A binder for this site on a bacterial DNA-binding ferritin-like protein faced a mixed chemical problem. Exposed tryptophan, phenylalanine, proline and methionine side chains lay among histidines, glutamates and a lysine, so nonpolar surface had to be covered without stranding the polar groups beside it. All structures and binding outcomes here were computed predictions, not experimental measurements.

The target sequence was: MLTQETPKTSSPAASAPAAGANQVALALGKLLADTHALYLKTHGYHWNVRGPQFPALHHLFEEQYKSLWASLDEIAERIRALGALAPQGYASMANLTGVKDGDPHWSAQEMLRDLLSDHEQVCGTVKAAIQAAEAAGDAATVDLLNDRLAAHEKQAWMLRATLAPN

The starting minibinder, 65 residues long, was: MTRREKIIKKFKEYQPTISYSLALLLLYYLGFSDEELKEKFSKEEYEKLKKAYEEYMKKFNEKYG

Predicted structure:
């Protein structure tokens, strides 16, 4: 919820800037939820991955979940700068995100494929948010989102390289 | 450019954001040998990679070995 109605004023027709800022905050809320879900999954896979590549994957998943965790404040505080409250809590995040929980019983290869698919999906969420920020003329949000896109593309590349056969 | 050369190029491009220990761990996982890596990295860079890898593996083996 981005704005509060006031009964003392006539509602002006929604202008493009007000509607645009609301749409940017909603898109960032979706991205926050996706990023949070991916962080939780990657952290869990760091605990649960098994197999001969455990030293490498344990390390990879740790660096990835730390990067995801660090990005949460950037996204949430941008939502706040736009005048909205950031989504919080397990139920709110679960309702917003398209990222699934994963499965601790999966093999290392299944975990890698799952994470790769997720980073590709979140790239889509970032691109949708870029479109909303561009439509709103919100250059500061576009700058943040370009950084997020590059970060997810890097993480996807690392996962894809790790999946490639020798 | 070969697949292996593209991988090395990407690790070098991403170096400021990938720890040296992770980079070498993944390169070994992908089948790169020390001899090949000594050809692809400068002496100084290879020594940084190897030192960080050995420090990580020492701590890893103390915890999980």
């Amino acid at each position: 919820m981005l704005t509060q109605e006031t009964p003392k004023t006539s509602s002006p027709a929604a202008s493009a800037p007000a509607a645009g800022a609301n749409q940017v905050a909603l898109a960032l809320g979706k991205l926050l939820a996706d990023t949070h879900a991916l962080y939780l999954k990657t952290h869990g896979y760091h605990w649960n991955v098994r197999g001969p590549q455990f030293p490498a994957l344990h390390h990879l998943f740790e660096e990835q979940y730390k990067s995801l965790w660090a990005s949460l404040d950037e996204i949430a505080e941008r939502i706040r700068a736009l005048g909205a409250l950031a989504p919080q809590g397990y139920a709110s995040m679960a309702n917003l995100t398209g990222v699934k929980d994963g499965d601790p019983h999966w093999s290392a290869q299944e975990m890698l494929r799952d994470l790769l698919s997720d980073h590709e999906q979140v790239c889509g969420t970032v691109k949708a948010a870029i479109q909303a920020a561009e439509a709103a003329g919100d250059a500061a949000t576009v700058d943040l989102l370009n950084d997020r896109l590059a970060a997810h593309e890097k993480q996807a590349w690392m996962l894809r390289a790790t999946l490639a056969p020798n | 450019m070969t697949r292996r050369e593209k991988i090395i190029k990407k690790f070098k491009e991403y170096q400021p954001t990938i720890s040296y220990s992770l980079a070498l761990l993944l390169l070994y996982y992908l089948g790169f040998s020390d001899e090949e890596l000594k050809e692809k990295f400068s002496k100084e860079e290879y020594e940084k990679l190897k030192k960080a890898y050995e420090e990580y593996m020492k701590k890893f083996n103390e915890k999980y070995g």

That design was the first baseline. Every mutant was made from the baseline of the moment and compared with it, and changes were carried forward only when the modelled interface improved.

The first mutant changed the binder's loop serine 19 to asparagine and phenylalanine 60, in helix 4, to aspartate. The modelled interface deteriorated sharply. Ser19 had hydrogen-bonded to target His59 and Glu63, while Phe60 had rested against target Phe54 and Pro55. A carboxylate was probably a poor match for that nonpolar patch, and asparagine may have been too long for serine's place, but the mutant could not be positioned reliably enough to tell.

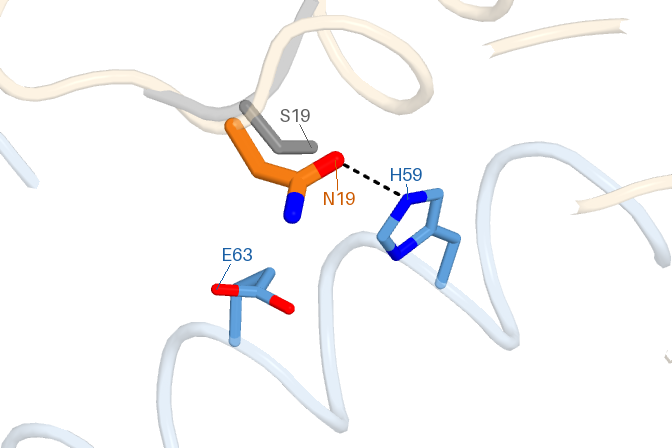
Serine 19 to asparagine, with the old side chain in gray, the new one in orange, and target His59 and Glu63 in blue. The close-ups each come from a single predicted structure, whose polar contacts are dashed; some don't hold up in repeat predictions, and the text doesn't count them.

Changing leucine 26 to glutamine and tyrosine 29 to threonine, both in helix 2, made the modelled interface deteriorate badly. Leu26 had grazed target Ala56, Leu60, Met158 and Thr162, and Tyr29 had lain against target Gln53 and Thr162. No dependable arrangement emerged for the mutant. An amide in leucine's largely nonpolar surroundings was a plausible liability, though its effect could not be separated from the threonine's.

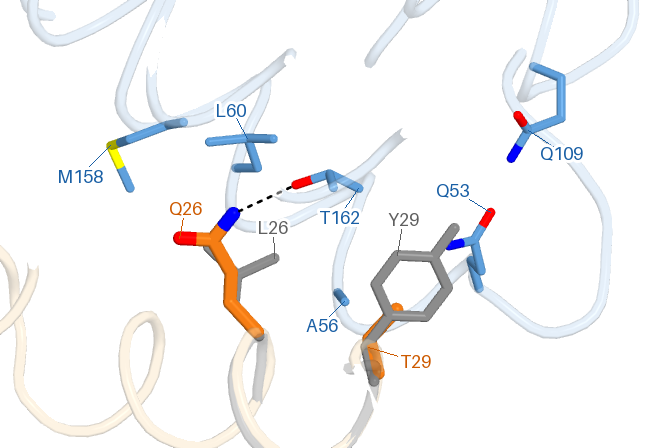
Leucine 26 to glutamine and tyrosine 29 to threonine, near target Gln53, Ala56, Leu60, Met158 and Thr162.

Leucine 30 to histidine in helix 2 came with tyrosine 56 to threonine in helix 4, and the modelled interface deteriorated severely. Leu30 had made glancing contact with target Ala161, Thr162 and Asn166. The binder's Tyr56 had leaned on target His59 and hydrogen-bonded to the backbone of target Pro55. Threonine was probably too short to reach either, and histidine made position 30 more polar, but there was no trustworthy complex in which to check this.

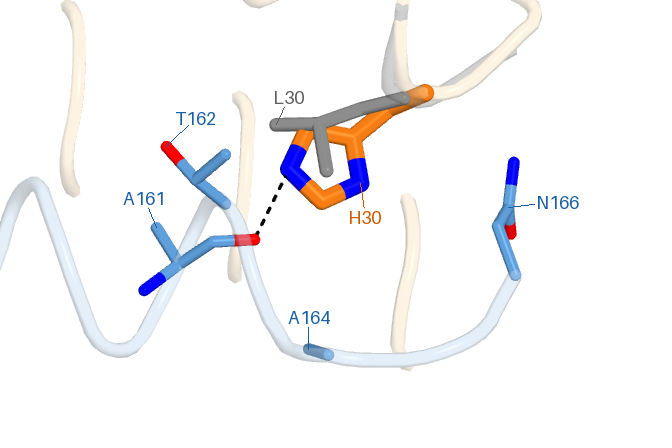
Leucine 30 to histidine, beside target Ala161, Thr162, Ala164 and Asn166.

With phenylalanine 11 to methionine in helix 1 and leucine 30 to methionine, the modelled interface improved. Met11 lay against target Trp157 as the phenylalanine had, and Met30 settled onto target Ala161, which leucine had only brushed. Flexible nonpolar side chains may have adapted better to these surfaces, although neither change was tested alone. Both entered the baseline.

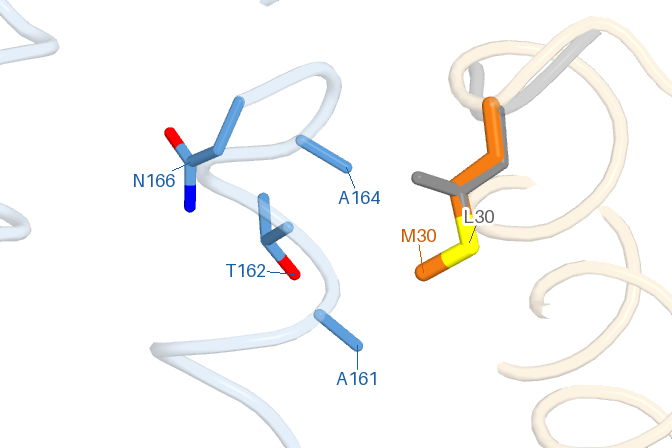
Leucine 30 to methionine, with target Ala161, Thr162, Ala164 and Asn166.

In helix 1, tyrosine 14 to glutamine and threonine 17 to glutamate produced a large deterioration in the modelled interface. Tyr14 had covered target Lys154 and Trp157, whereas glutamine retained only the tryptophan. Glu17 replaced threonine's hydrogen bonding to Lys154, including that from its backbone, with a salt bridge. Contact with target Met158 also passed from binder Leu22 to Leu26. Exposed salt bridges often yield little because water competes for the charges, and this one apparently did not offset what was lost.

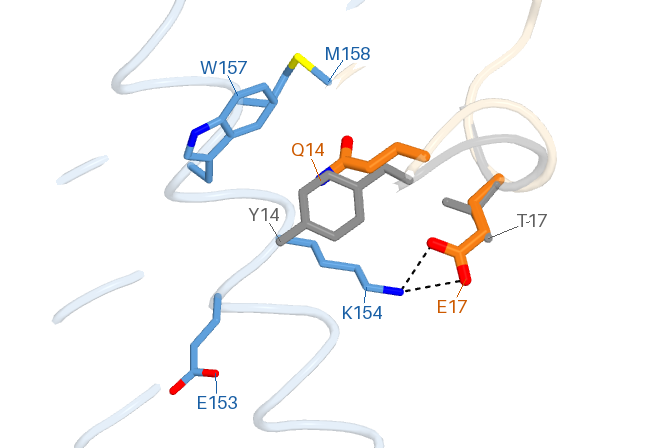
Tyrosine 14 to glutamine and threonine 17 to glutamate, around target Glu153, Lys154, Trp157 and Met158.

Tyrosine 56 to histidine and tyrosine 64 to phenylalanine, both in helix 4, left the modelled interface about the same. His56 still met target His59 but lacked the hydrogen bond to target Pro55. Phe64 stayed against target Phe54 and His58, without tyrosine's hydrogen bond to the latter. Elsewhere, the backbone of binder Leu22 gained a hydrogen bond to His59, and binder Met57 left Pro55. The rings seemed to matter more than the hydroxyls at these positions. Neither change was kept.

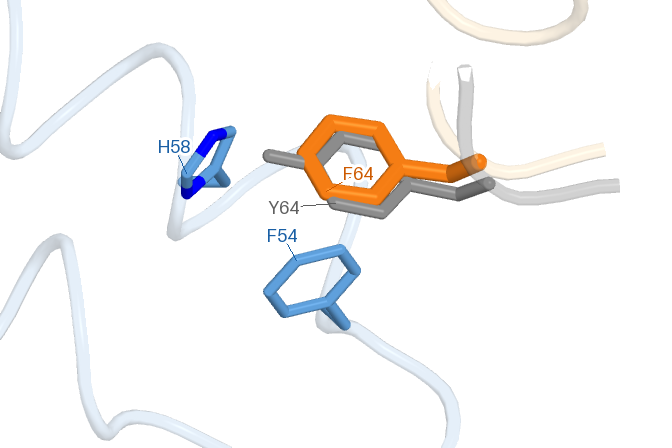
Tyrosine 64 to phenylalanine, against target Phe54 and His58.

When threonine 17 went to methionine and leucine 22, in helix 2, to lysine, the modelled interface deteriorated drastically. Methionine had no hydroxyl to offer target Lys154. Leu22 had been nestled among target His59, Leu60, Glu63 and Met158, where burying a charge could have been costly even with a glutamate nearby. Both explanations remained inferences, since the mutant's placement was uncertain.

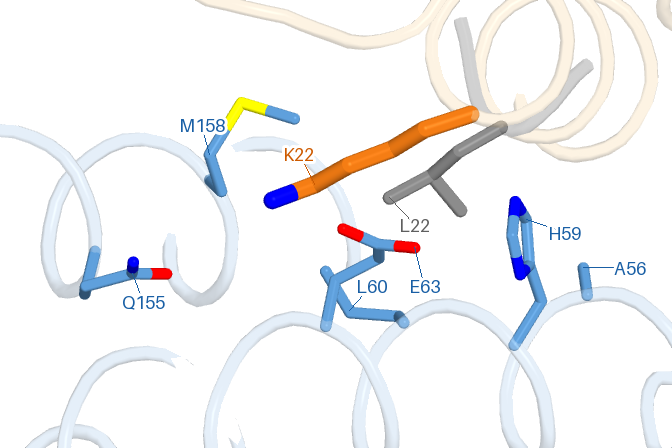
Leucine 22 to lysine, among target His59, Leu60, Glu63 and Met158.

The next mutant paired leucine 26 to histidine with tyrosine 29 to threonine, and the modelled interface deteriorated. Unlike the loosely engaged leucine, His26 pressed against target Ala56, Leu60 and Met158 and hydrogen-bonded to target Thr162 and the Ala56 backbone. Thr29 kept tyrosine's contact with target Gln53. Binder Leu22 gained a backbone hydrogen bond to target His59, while binder Ile18 lost Met158. The richer contacts did not explain the result; perhaps a polar ring was expensive to accommodate there.

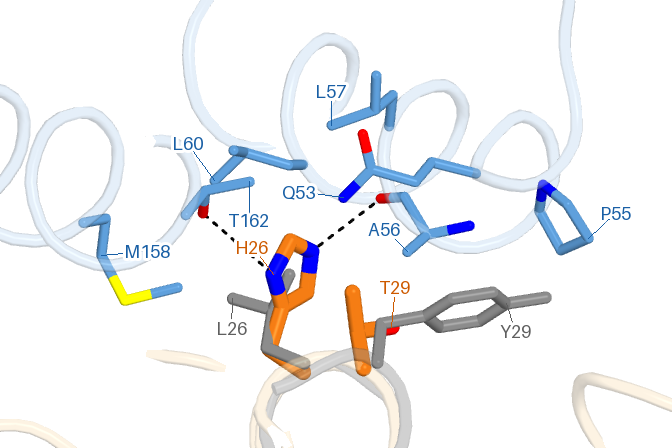
Leucine 26 to histidine and tyrosine 29 to threonine, with target Gln53, Ala56, Leu60, Met158 and Thr162.

Lysine 10 to threonine in helix 1, together with leucine 26 to valine, also made the modelled interface deteriorate. Thr10 remained on target Trp157, and Val26 sat more firmly against target Met158 and Thr162 than leucine had. Binder Ile7 picked up Trp157, while binder Arg3 came away from target Ala164. Lysine's long chain and positive charge may have suited the indole ring better, but the contacts gave no clear cause.

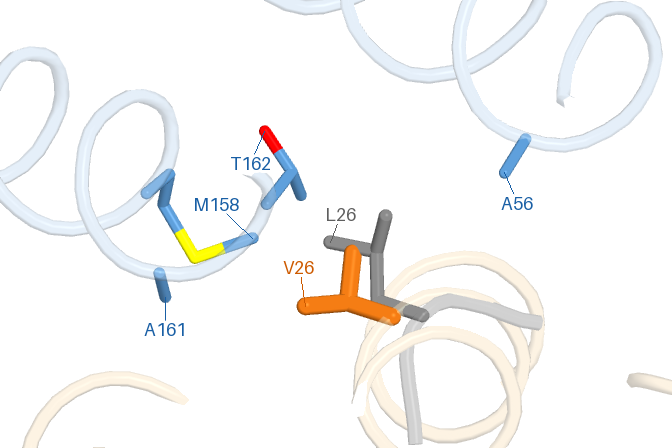
Leucine 26 to valine, near target Ala56, Met158, Ala161 and Thr162.

After serine 19 to tyrosine and tyrosine 64 to glutamate, the modelled interface deteriorated steeply, and no convincing complex was found. A bulky ring had replaced the small hydrogen-bonding partner of target His59 and Glu63, and a carboxylate had replaced the ring on target Phe54 and His58. Crowding at the first site, lost nonpolar cover at the second, or both could have been responsible.

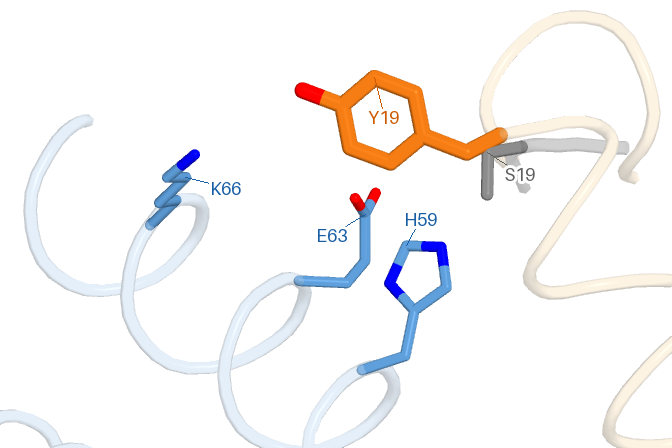
Serine 19 to tyrosine, beside target His59, Glu63 and Lys66.

Arginine 3 to leucine, early in helix 1, was combined with leucine 26 to serine. The modelled interface deteriorated greatly. Arg3 had rested on target Ala164, but Leu3 found no lasting partner. Of leucine's light contacts with target Ala56, Met158 and Thr162, Ser26 retained only Met158, and binder Leu22 lost its hold on that methionine. Both replacements were shorter and may have left the interface underfilled.

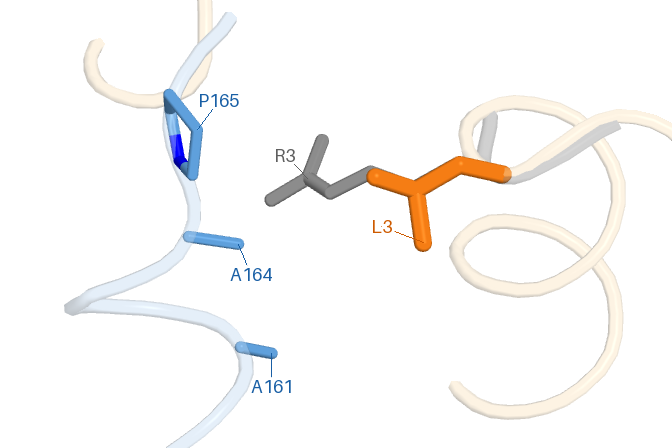
Arginine 3 to leucine, near target Ala161, Ala164 and Pro165.

A mutant carrying phenylalanine 41 to tyrosine, in a loop, and tyrosine 64 to phenylalanine improved the modelled interface. Position 41 had no persistent contact with the target before or after. Phe64 stayed on target Phe54 and His58 while giving up the hydrogen bond, and binder Leu22 lost target Met158. These contacts did not account for the gain, though they suggested that both lost interactions were dispensable. This mutant became the baseline.

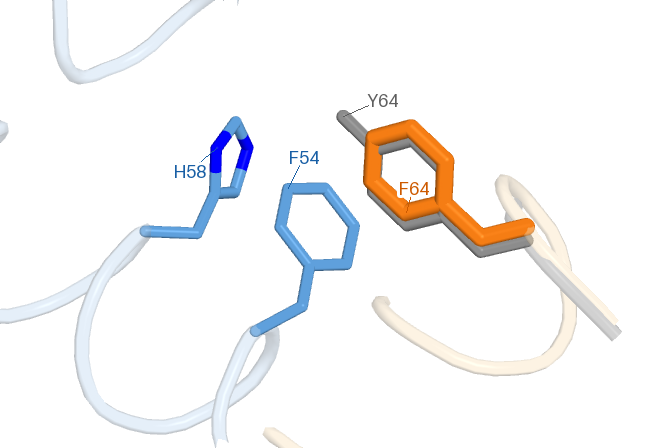
Tyrosine 64 to phenylalanine, alongside target Phe54 and His58.

Tyrosine 29 to valine and glutamate 47 to aspartate, the latter in helix 4, followed, and the modelled interface improved. Val29 kept target Gln53 but not Thr162, which the tyrosine also reached in this baseline. Neither acidic residue at position 47 engaged the target steadily. Position 29 evidently did not need a large ring, but the source of the improvement was unclear. Both changes were carried forward.

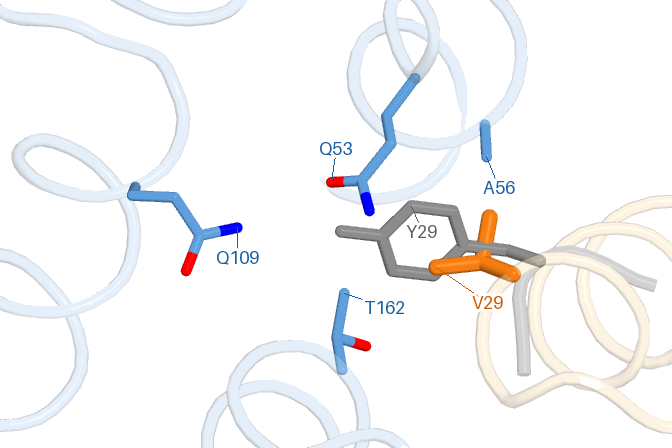
Tyrosine 29 to valine, with target Gln53, Ala56 and Thr162.

Methionine 30 to isoleucine and glycine 65 to asparagine, at the binder's C terminus, made little difference to the modelled interface. Ile30 took over the contact with target Ala161, position 65 remained unengaged, and binder Leu22 regained target Met158. A branched hydrocarbon appeared to serve the alanine about as well as methionine did, and the baseline stood.

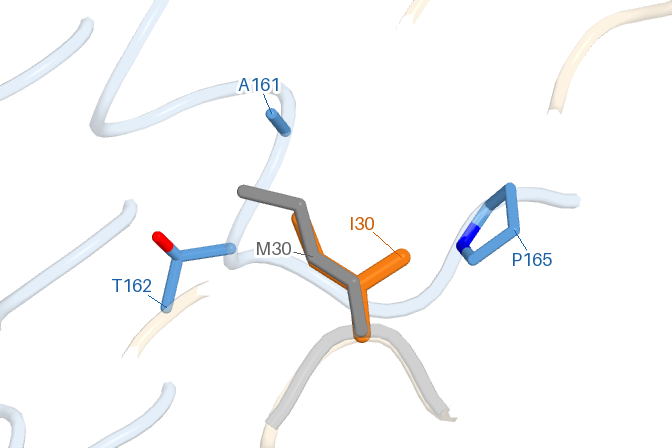
Methionine 30 to isoleucine, near target Ala161, Thr162 and Pro165.

Isoleucine 7 to glutamate in helix 1 and isoleucine 18 to valine in the following loop caused the modelled interface to deteriorate sharply. Ile7 had touched target Trp157, and Ile18 had covered target Met158. The mutant had no reliable position on the target. A negative charge beside the indole was a likely problem, although shortening the side chain over the methionine could also have contributed.

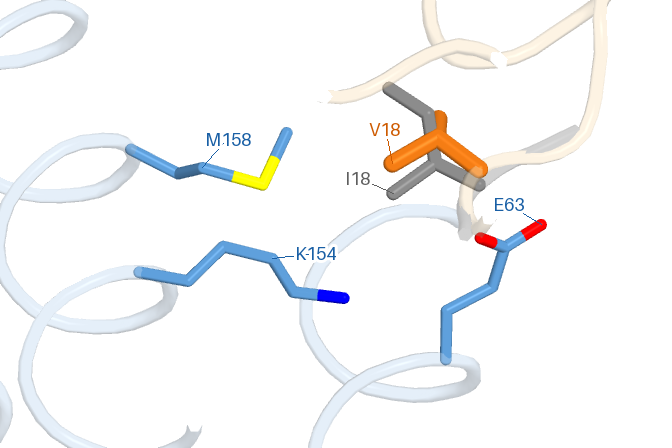
Isoleucine 18 to valine, with the mutant laid onto the earlier design's pose beside target Glu63, Lys154 and Met158.

With methionine 11 changed to alanine and phenylalanine 60 to glutamine, the modelled interface deteriorated severely. Ala11 scarcely reached target Trp157, against which methionine had sat closely. The binder's Phe60 had spanned target Phe54, Pro55 and His58, but Gln60 only skimmed Phe54 and His58. The simplest reading was that nonpolar cover had thinned at both aromatic patches, with each one's share of the damage unknown.

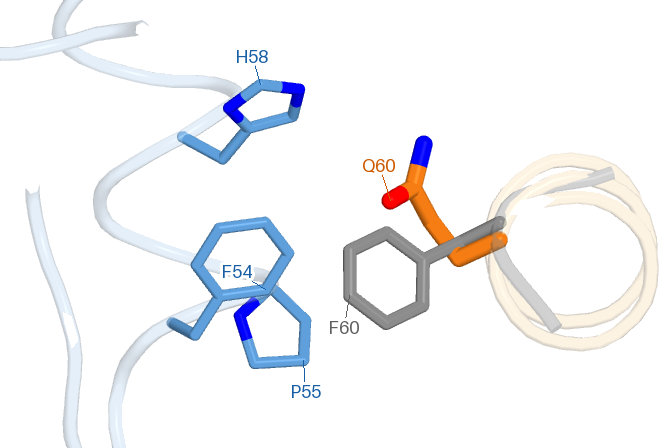
Phenylalanine 60 to glutamine, facing target Phe54, Pro55 and His58.

Arginine 4 to lysine in helix 1 and methionine 30 to leucine left the modelled interface essentially unchanged, and neither was kept. Lys4 lost arginine's faint contact with target Asn166, while Leu30 sat against target Ala161 as methionine had. That the original leucine now did so cautioned against crediting Met30 alone for the earlier improvement.

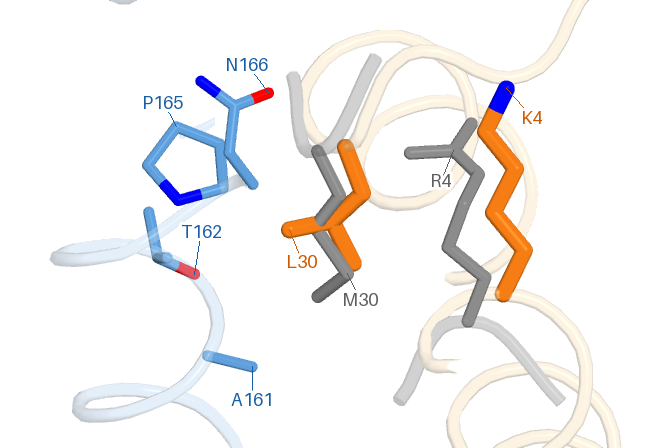
Methionine 30 to leucine and arginine 4 to lysine, with target Ala161, Thr162, Pro165 and Asn166.

The best design overall was: MTRREKIIKKMKEYQPTISYSLALLLLYVMGFSDEELKEKYSKEEYDKLKKAYEEYMKKFNEKFG

It carried phenylalanine 11 to methionine, tyrosine 29 to valine, leucine 30 to methionine, phenylalanine 41 to tyrosine, glutamate 47 to aspartate and tyrosine 64 to phenylalanine. Its modelled interface was greatly improved over the start and was predicted with confidence.

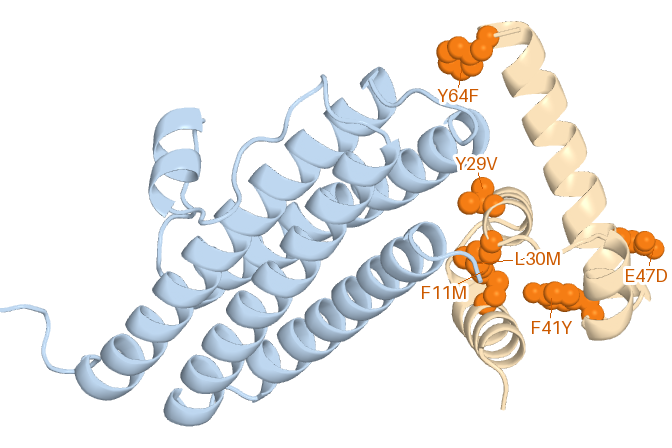
The whole final complex, with the target pale blue, the binder pale orange and the side chains that differ from the start as orange spheres.

Taken together, the predictions favored nonpolar cover on both of the target's aromatic patches. Binder Ile7, Lys10, Met11 and Tyr14 surrounded target Trp157, while aromatic rings at binder positions 56, 60 and 64 covered target Phe54, Pro55, His58 and His59. Between the patches, they favored aliphatic side chains: binder Ile18 on target Met158, and binder Leu22, Leu25 and Leu26 along the helix bearing target His59 and Leu60. Small hydroxyl residues supplied polar contacts, with binder Thr17 bonding to target Lys154, Ser19 to His59 and Glu63, and Ser21 to His59. There was more latitude at binder position 29, where valine sufficed, and at 30, where methionine, isoleucine and leucine fared similarly. Although paired changes left individual effects uncertain, the predictions argued against putting charges on the nonpolar patches, shrinking the side chains around target Trp157, enlarging binder Ser19 or making binder Leu26 polar, even when a mutant gained a hydrogen bond or salt bridge in exchange.